# Designing a minibinder for flagellar protein FliS

The target is flagellar protein FliS from Reticulibacter mediterranei.

Target sequence: MEDGEHTVVPISQNDVLALRAILQFYGTYLMQNKMPSAKRSADLLMLQVLIFKLSYVSSLPLLVEELELMKAALNIFIAEVKRRVSGSKGRDGVLESSEQLLRYIDESFSV

Starting binder: DEEEEIDEKLEKVIQALYNFNNQDLSKKERKKELKELFKELKPTIKDIIKYFKKKGDKLMVKIFKSLIKLFKKAIKELD

This is the structural model for those sequences.
């Protein structure tokens, strides 16, 4: 997509499931910000729409803003796991998968 | 107050999508619940689109038009 408004990013079924979980985490994270505002409501709405999109197809036109939400959610999730979860093979696997997905999304954008 | 009304409508759509996204439904139940959700939300979504068209907010218009398309696509794909 050359107009910059939409892109199609093929995502495996397992990555879709992981991404949905990470986006749900981010929604909870954003909801802990106590003060309602128009920007907060818009961000939460875009997030729920994105989760809904991912629930039904693996290859969807996504807005640039939705891809930025994915990256923000992944960055926050990775940081929180590093900070709060003790080292283990499970932790390392989650981080590796999450960082790989973040790189994939970044690379898909730069086309 | 038009801004207060739109905030309530946005919260309605956000909450309904959140609740639906967190349900553990069978494939058959998902189709039924998705159709009911769309029927419930479609007028609200159209009101939101009308508001943001009036405001000139092209991104929000695109998001909500895309949501209508997504509902239709999701219902079709659950057949």
């Amino acid at each position: 997509m050359e107009d910059g408004e939409h892109t199609v990013v093929p995502i495996s079924q397992n990555d879709v499931l992981a991404l949905r979980a990470i986006l749900q985490f981010y929604g909870t994270y954003l909801m802990q910000n106590k003060m309602p505002s128009a920007k907060r409501s818009a961000d939460l709405l875009m997030l729920q729409v994105l989760i809904f999109k991912l629930s039904y197809v693996s290859s969807l036109p996504l807005l640039v803003e939705e891809l930025e939400l994915m990256k923000a959610a992944l960055n926050i999730f990775i940081a929180e796991v590093k900070r709060r979860v003790s080292g283990s093979k499970g932790r390392d696997g989650v981080l590796e998968s999450s960082e790989q997905l973040l790189r994939y999304i970044d690379e898909s954008f730069s086309v | 107050d038009e801004e207060e009304e739109i905030d309530e409508k946005l919260e309605k759509v956000i909450q309904a999508l959140y609740n639906f996204n967190n349900q553990d439904l069978s494939k058959k139940e998902r189709k039924k619940e998705l159709k009911e959700l769309f029927k419930e939300l479609k007028p609200t979504i159209k009101d939101i689109i009308k508001y943001f068209k009036k405001k000139g907010d092209k991104l929000m218009v695109k998001i909500f038009k895309s949501l209508i398309k997504l509902f239709k696509k999701a219902i079709k794909e659950l057949d």

Every structure and binding effect described here is computed, and none has been measured.

## Around the target's F52 and Y56

What happens when the first round makes L17N in the binder's helix 1 and L70K in helix 3? Computed binding goes down, so the starting design remains the template, the best design so far. L17 rests against the target's Q48, and L70 against its F52 and K53. The variant has no reliable pose. Losing hydrophobic surface, or placing a positive charge near K53, could each be responsible.

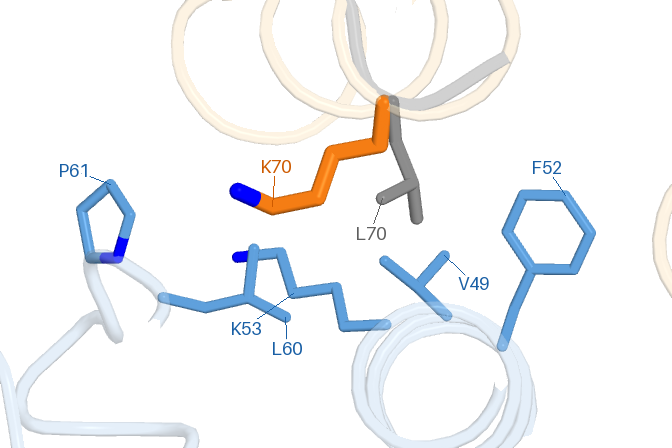
L70K, with the variant overlaid on the earlier pose near target V49, F52 and K53, shows the old side chain in gray, the new one in orange and target residues in blue. Throughout, dashed lines are the polar contacts of just the one model drawn; some don't hold up in repeat predictions, and the text doesn't count them.

Does K73V, further along helix 3, make a difference? Predicted binding is about the same, and the template stays. The lysine only grazes the target's V57, S59 and L60 loop residues, and valine grazes just V57. There seems to be little here to lose.

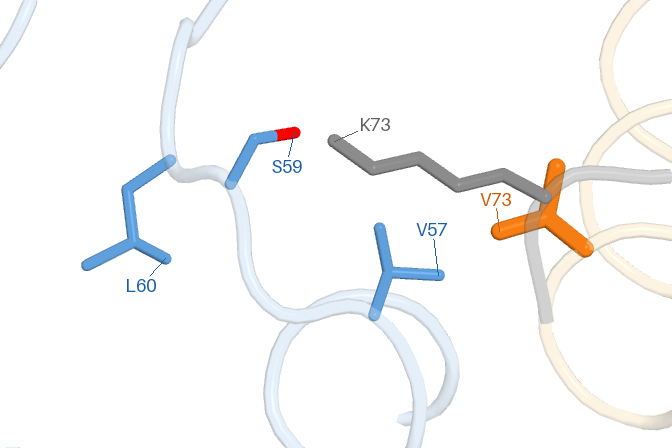
K73V is shown beside target V57, S59 and L60.

What about A74S with L78F, at the end of that helix? The modelled interaction is essentially unchanged, and neither mutation is kept. Serine lies against the target's Y56 just as alanine does. L78 has no lasting contact, and the larger phenylalanine merely brushes Y56.

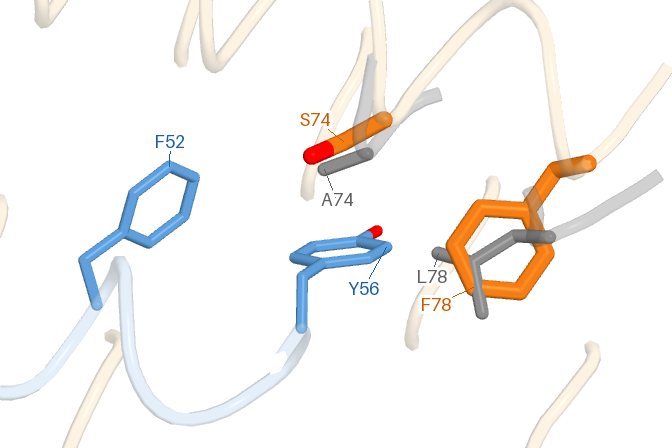
A74S and L78F are shown with target F52 and Y56.

Can a change as subtle as L34I, in helix 2, register? It brings a predicted gain and enters the template. Leucine touches the target's F52, whereas isoleucine reaches both F52 and Y56, although the binder's A74 loses its contact with Y56. The two side chains are isomers, so the benefit probably comes from shape: branching nearer the backbone may fit this aromatic pair better.

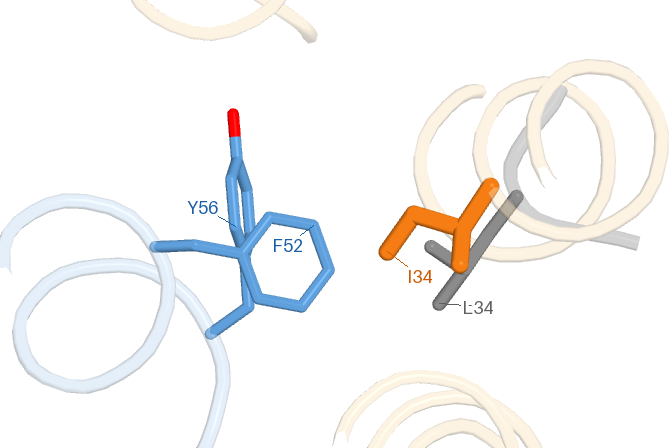
L34I is shown with target F52 and Y56.

## Polar positions and their surroundings

How does the binder fare with E36K in helix 2 and S66E in helix 3? Computed binding goes up, and both mutations carry forward. Position 36 makes no persistent target contact with either side chain. S66 hardly reaches the target's K53, but the longer, negatively charged glutamate forms a salt bridge with it. The binder's M60 also gains contact with target L45. The salt bridge is a plausible explanation, though the pairing leaves each mutation's share unknown.

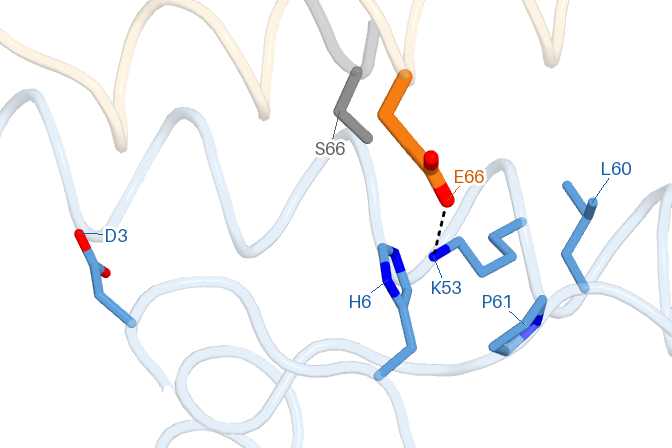
S66E is shown among target residues including H6, K53 and L60.

What follows from N22I in helix 1 together with I34V in helix 2? The result is a large predicted loss, and the template stands. In it, N22 lightly touches the target's Q24, while I34 sits against F52 and Y56. The variant cannot be placed on the target with confidence. Valine may be too short for the aromatic pair, or isoleucine may be ill suited to the polar spot by Q24.

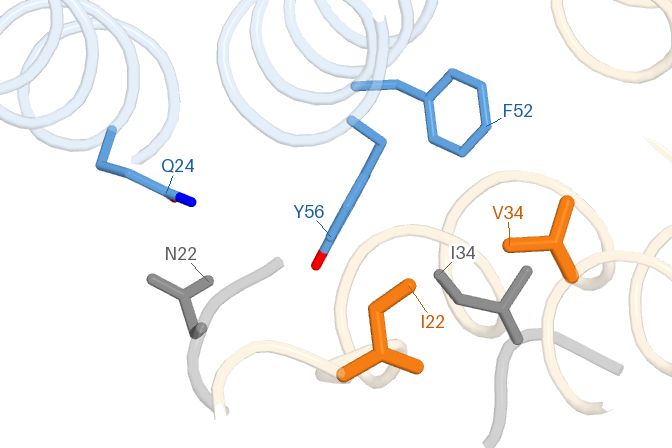
I34V and N22I are shown with target Q24, F52 and Y56.

Does D7E, near the start of helix 1, matter? By the score it is neither superior nor inferior, and it is not adopted. The charge stays the same, and neither side chain holds a contact with the target. Elsewhere, the binder's M60 slips off target L45 without evident cost.

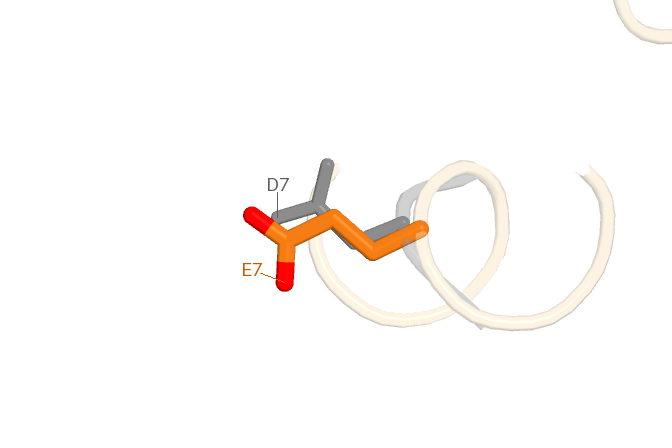
D7E is shown with no target residue close enough to draw.

## The contact faces of helices 1 and 3

What does removing one carbon with I14V do in helix 1? The modelled interaction gets weaker, so the template keeps isoleucine. I14 covers the target's S41, L44 and L45. Valine still meets the leucines but no longer reaches S41, which suggests that it fills this largely hydrophobic patch less completely.

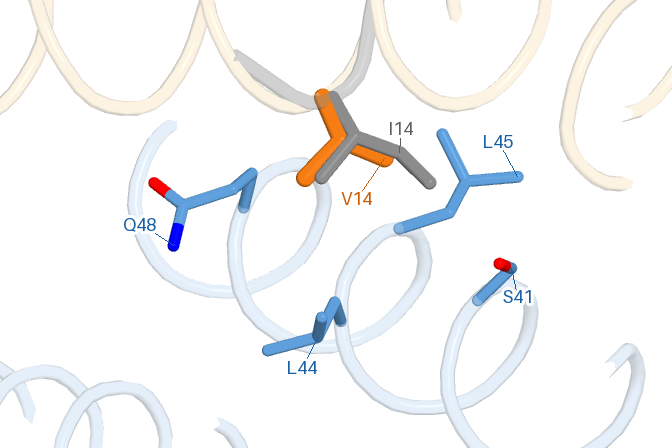
I14V is shown with target S41, L44, L45 and Q48.

How do F20Y in helix 1 and E66N in helix 3 work out together? They are expected to hurt, and both are dropped. F20 lies against the target's F52 and Y56. Tyrosine keeps the F52 contact and hydrogen-bonds to Y56 instead. Neutral asparagine at 66 gives up the salt bridge to target K53 and only skims H6.

The binder's A74 regains Y56, but its R30 leaves that ring and its K73 loses a hydrogen bond to target S59. The new hydrogen bond apparently does not offset these losses, though neither mutation can be blamed alone.

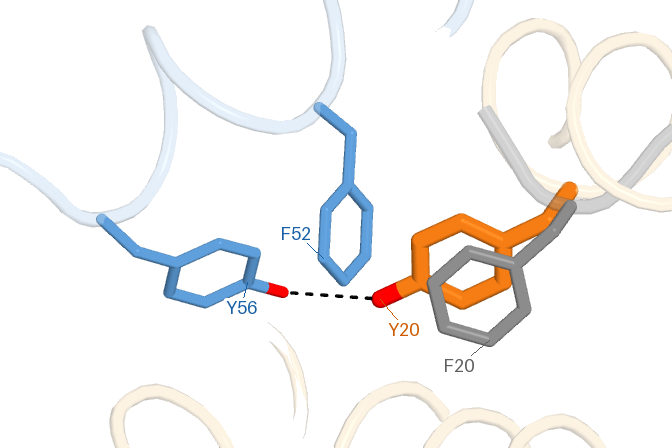
F20Y is shown with target F52 and Y56.

Is arginine any different from lysine when a round tries K73R in helix 3? Computed binding holds about level, and lysine stays. In the current template, K73 touches the target's V57 and L60 and hydrogen-bonds to S59. Arginine retains only V57, and the binder's M60 loses target L45. Given the similar result with valine, these loop contacts seem to count for little.

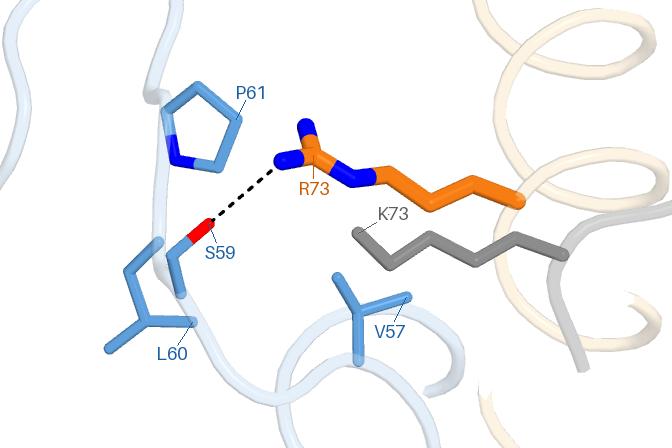
K73R is shown beside target V57, S59, L60 and P61.

What happens when L70A cuts a helix 3 side chain back to a methyl group? The variant is superior by the score and becomes the template. Leucine contacts the target's F52, K53, V57 and L60, while alanine keeps only F52 and K53.

Other contacts shift as well. The binder's N21 gains target F52, and its E66 gains H6 and L63. Meanwhile its I14 loses S41 and L44, and its Y18 loses M31. One reading is that a smaller side chain lets helix 3 settle more comfortably, so that fit matters more than the number of neighbours.

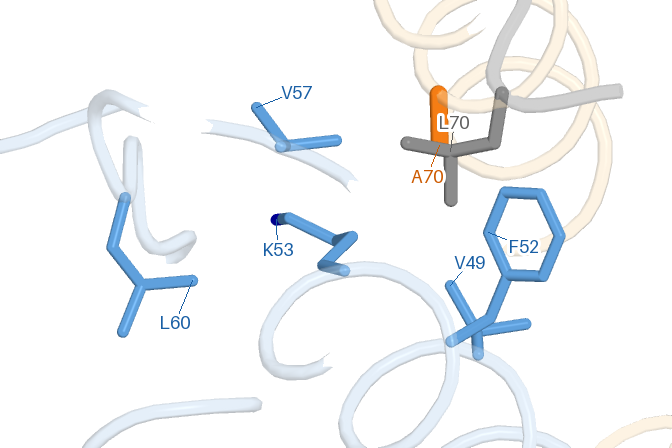
L70A is shown with target V49, F52, K53, V57 and L60.

What about enlarging side chains on both helices, with I14F and A70Q? Computed binding goes down, leaving the template as it is. I14 now touches only the target's L45, and phenylalanine extends this to L44 and Q48. Glutamine meets the same F52 and K53 as alanine.

The binder's K62 gains target E65, but along helix 3 its I63 loses L45, its E66 loses close packing with K53, and its K73 loses V57. Extra bulk at either mutated position may be nudging that helix out of place.

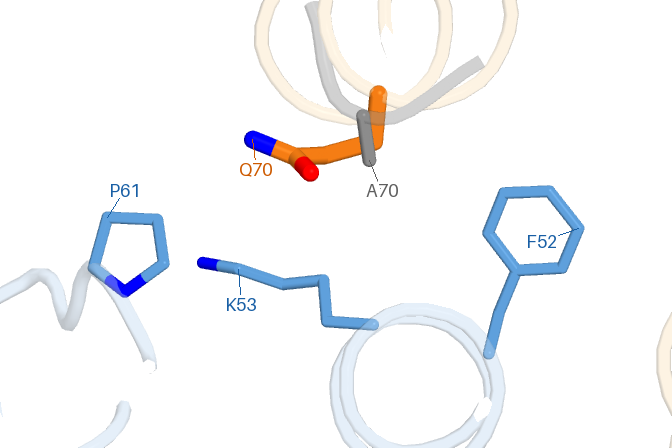
A70Q is shown with target F52, K53 and P61.

Can leucine stand in for the aromatic ring in helix 1, through F20L? This round gives a predicted loss, and F20 is retained. Both side chains touch the target's F52 and Y56, so the contacts alone do not explain the result. A broad, flat ring may simply fit these aromatic neighbours better.

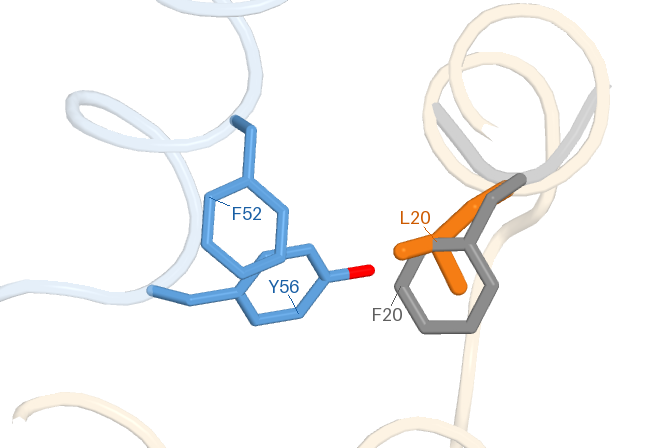
F20L is shown with target F52 and Y56.

What comes of combining D7E with L59F, at the start of helix 3? The modelled interaction gets stronger, and both mutations join the template. Position 7 still has no stable target contact. L59 touches the target's E65, and phenylalanine adds M46, whose flexible, sulfur-containing side chain is a good partner for a ring. The binder's I14 regains target L44, while its N21 loses F52. Since D7E alone made little difference on an earlier template, L59F is the likelier cause.

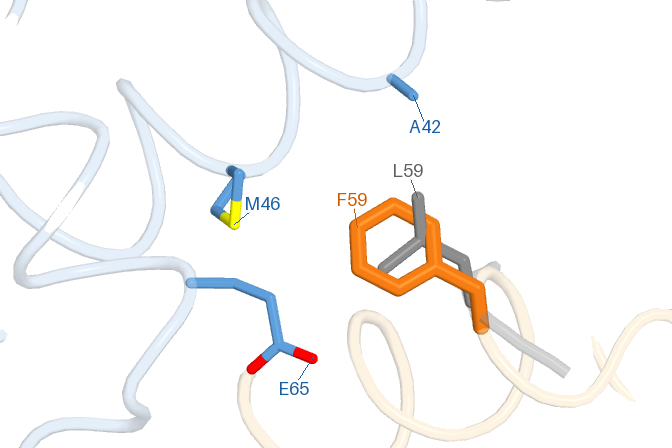
L59F is shown with target A42, M46 and E65.

## Near the target's L45 and Q48

How does helix 1 respond to V13I with N21F? Computed binding drops sharply, and neither mutation is kept. Valine and isoleucine at 13 both just graze the target's L45. N21 hydrogen-bonds to both the side chain and backbone of target Q48, makes a backbone hydrogen bond with R20, and touches I51.

Phenylalanine replaces that network with a backbone hydrogen bond to Q24 and packing against Q48, I51, F52 and Y56. The binder's Y18 moves from target Q48 to T28 and M31, and its I63 gains A42. Its F20 loses F52, and its E66 no longer packs against K53. The ring appears to disturb the whole arrangement.

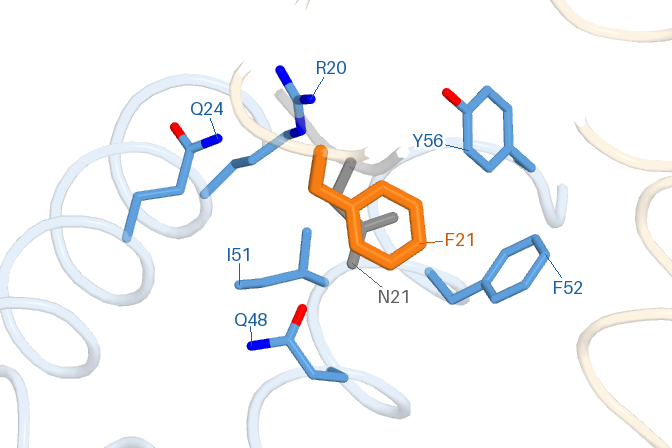
N21F is shown with target R20, Q24, Q48, I51, F52 and Y56.

Does N21F behave differently alongside K65Q in helix 3? The predicted loss is again large, and the template is unchanged. Neither side chain at 65 has a lasting target contact. F21 lies against the target's Q48, I51 and F52, but the asparagine's hydrogen bonds are gone. The binder's Y18, F20 and E66 lose the same packing as before, and its I63 again gains target A42. As the mutation common to both rounds, N21F is the likely cause.

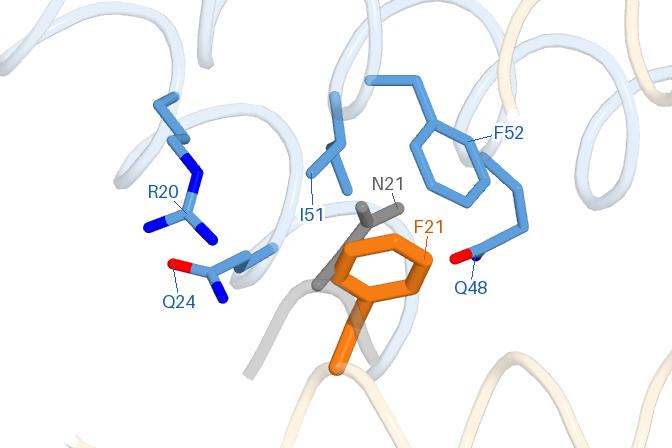
N21F is shown with target R20, Q24, Q48, I51 and F52.

And what does V13I do by itself? It is expected neither to help nor to hurt, so valine stays. Either side chain makes only glancing contact with the target's L45. This strengthens the inference that N21F drove the loss when the two were paired.

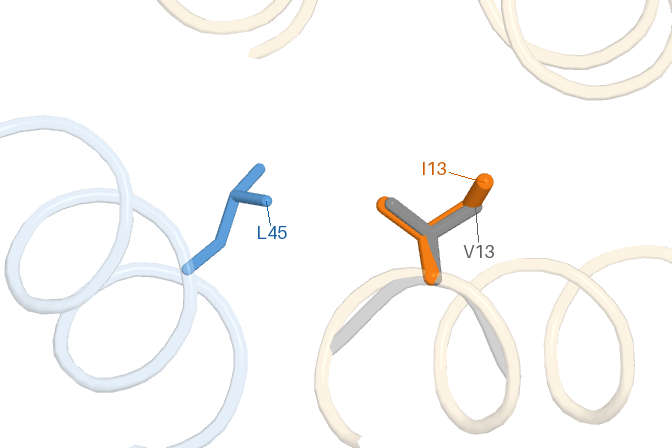
V13I is shown with target L45.

## The whole interface

The best design is the last template, carrying D7E, L34I, E36K, L59F, S66E and L70A. Its predicted binding is far stronger than that of the starting design, and its interface is modelled with confidence.

Final binder: DEEEEIEEKLEKVIQALYNFNNQDLSKKERKKEIKKLFKELKPTIKDIIKYFKKKGDKFMVKIFKELIKAFKKAIKELD

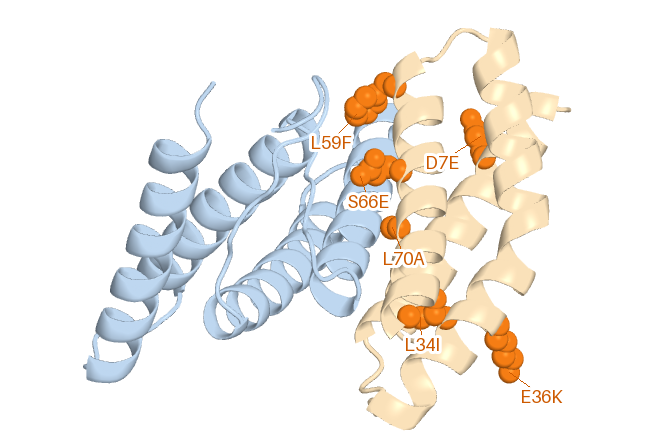
The final complex shows the target in pale blue, the binder in pale orange and the side chains that differ from the start as orange spheres.

The predictions favor closely fitted hydrophobic side chains around the target's F52 and Y56: phenylalanine at binder position 20, isoleucine at 34 and a small alanine at 70. Along the target's S41 to M46 stretch, they favor isoleucine at 14 and probably phenylalanine at 59. The binder's M60, I63, F64, L67 and F71 add further packing in the model, though no round tests them.

Among polar contacts, the predictions favor asparagine at 21, hydrogen-bonded to the target's Q48, and probably glutamate at 66, paired with its K53. Binder positions 7, 13, 73, 74 and 78 appear to tolerate the substitutions tried.

The changes to avoid, by these predictions, are a phenylalanine in place of N21, a shorter side chain at 14 and leucine at 20. Long side chains at 70 also look unfavorable, though lysine and glutamine appear there only in paired mutations.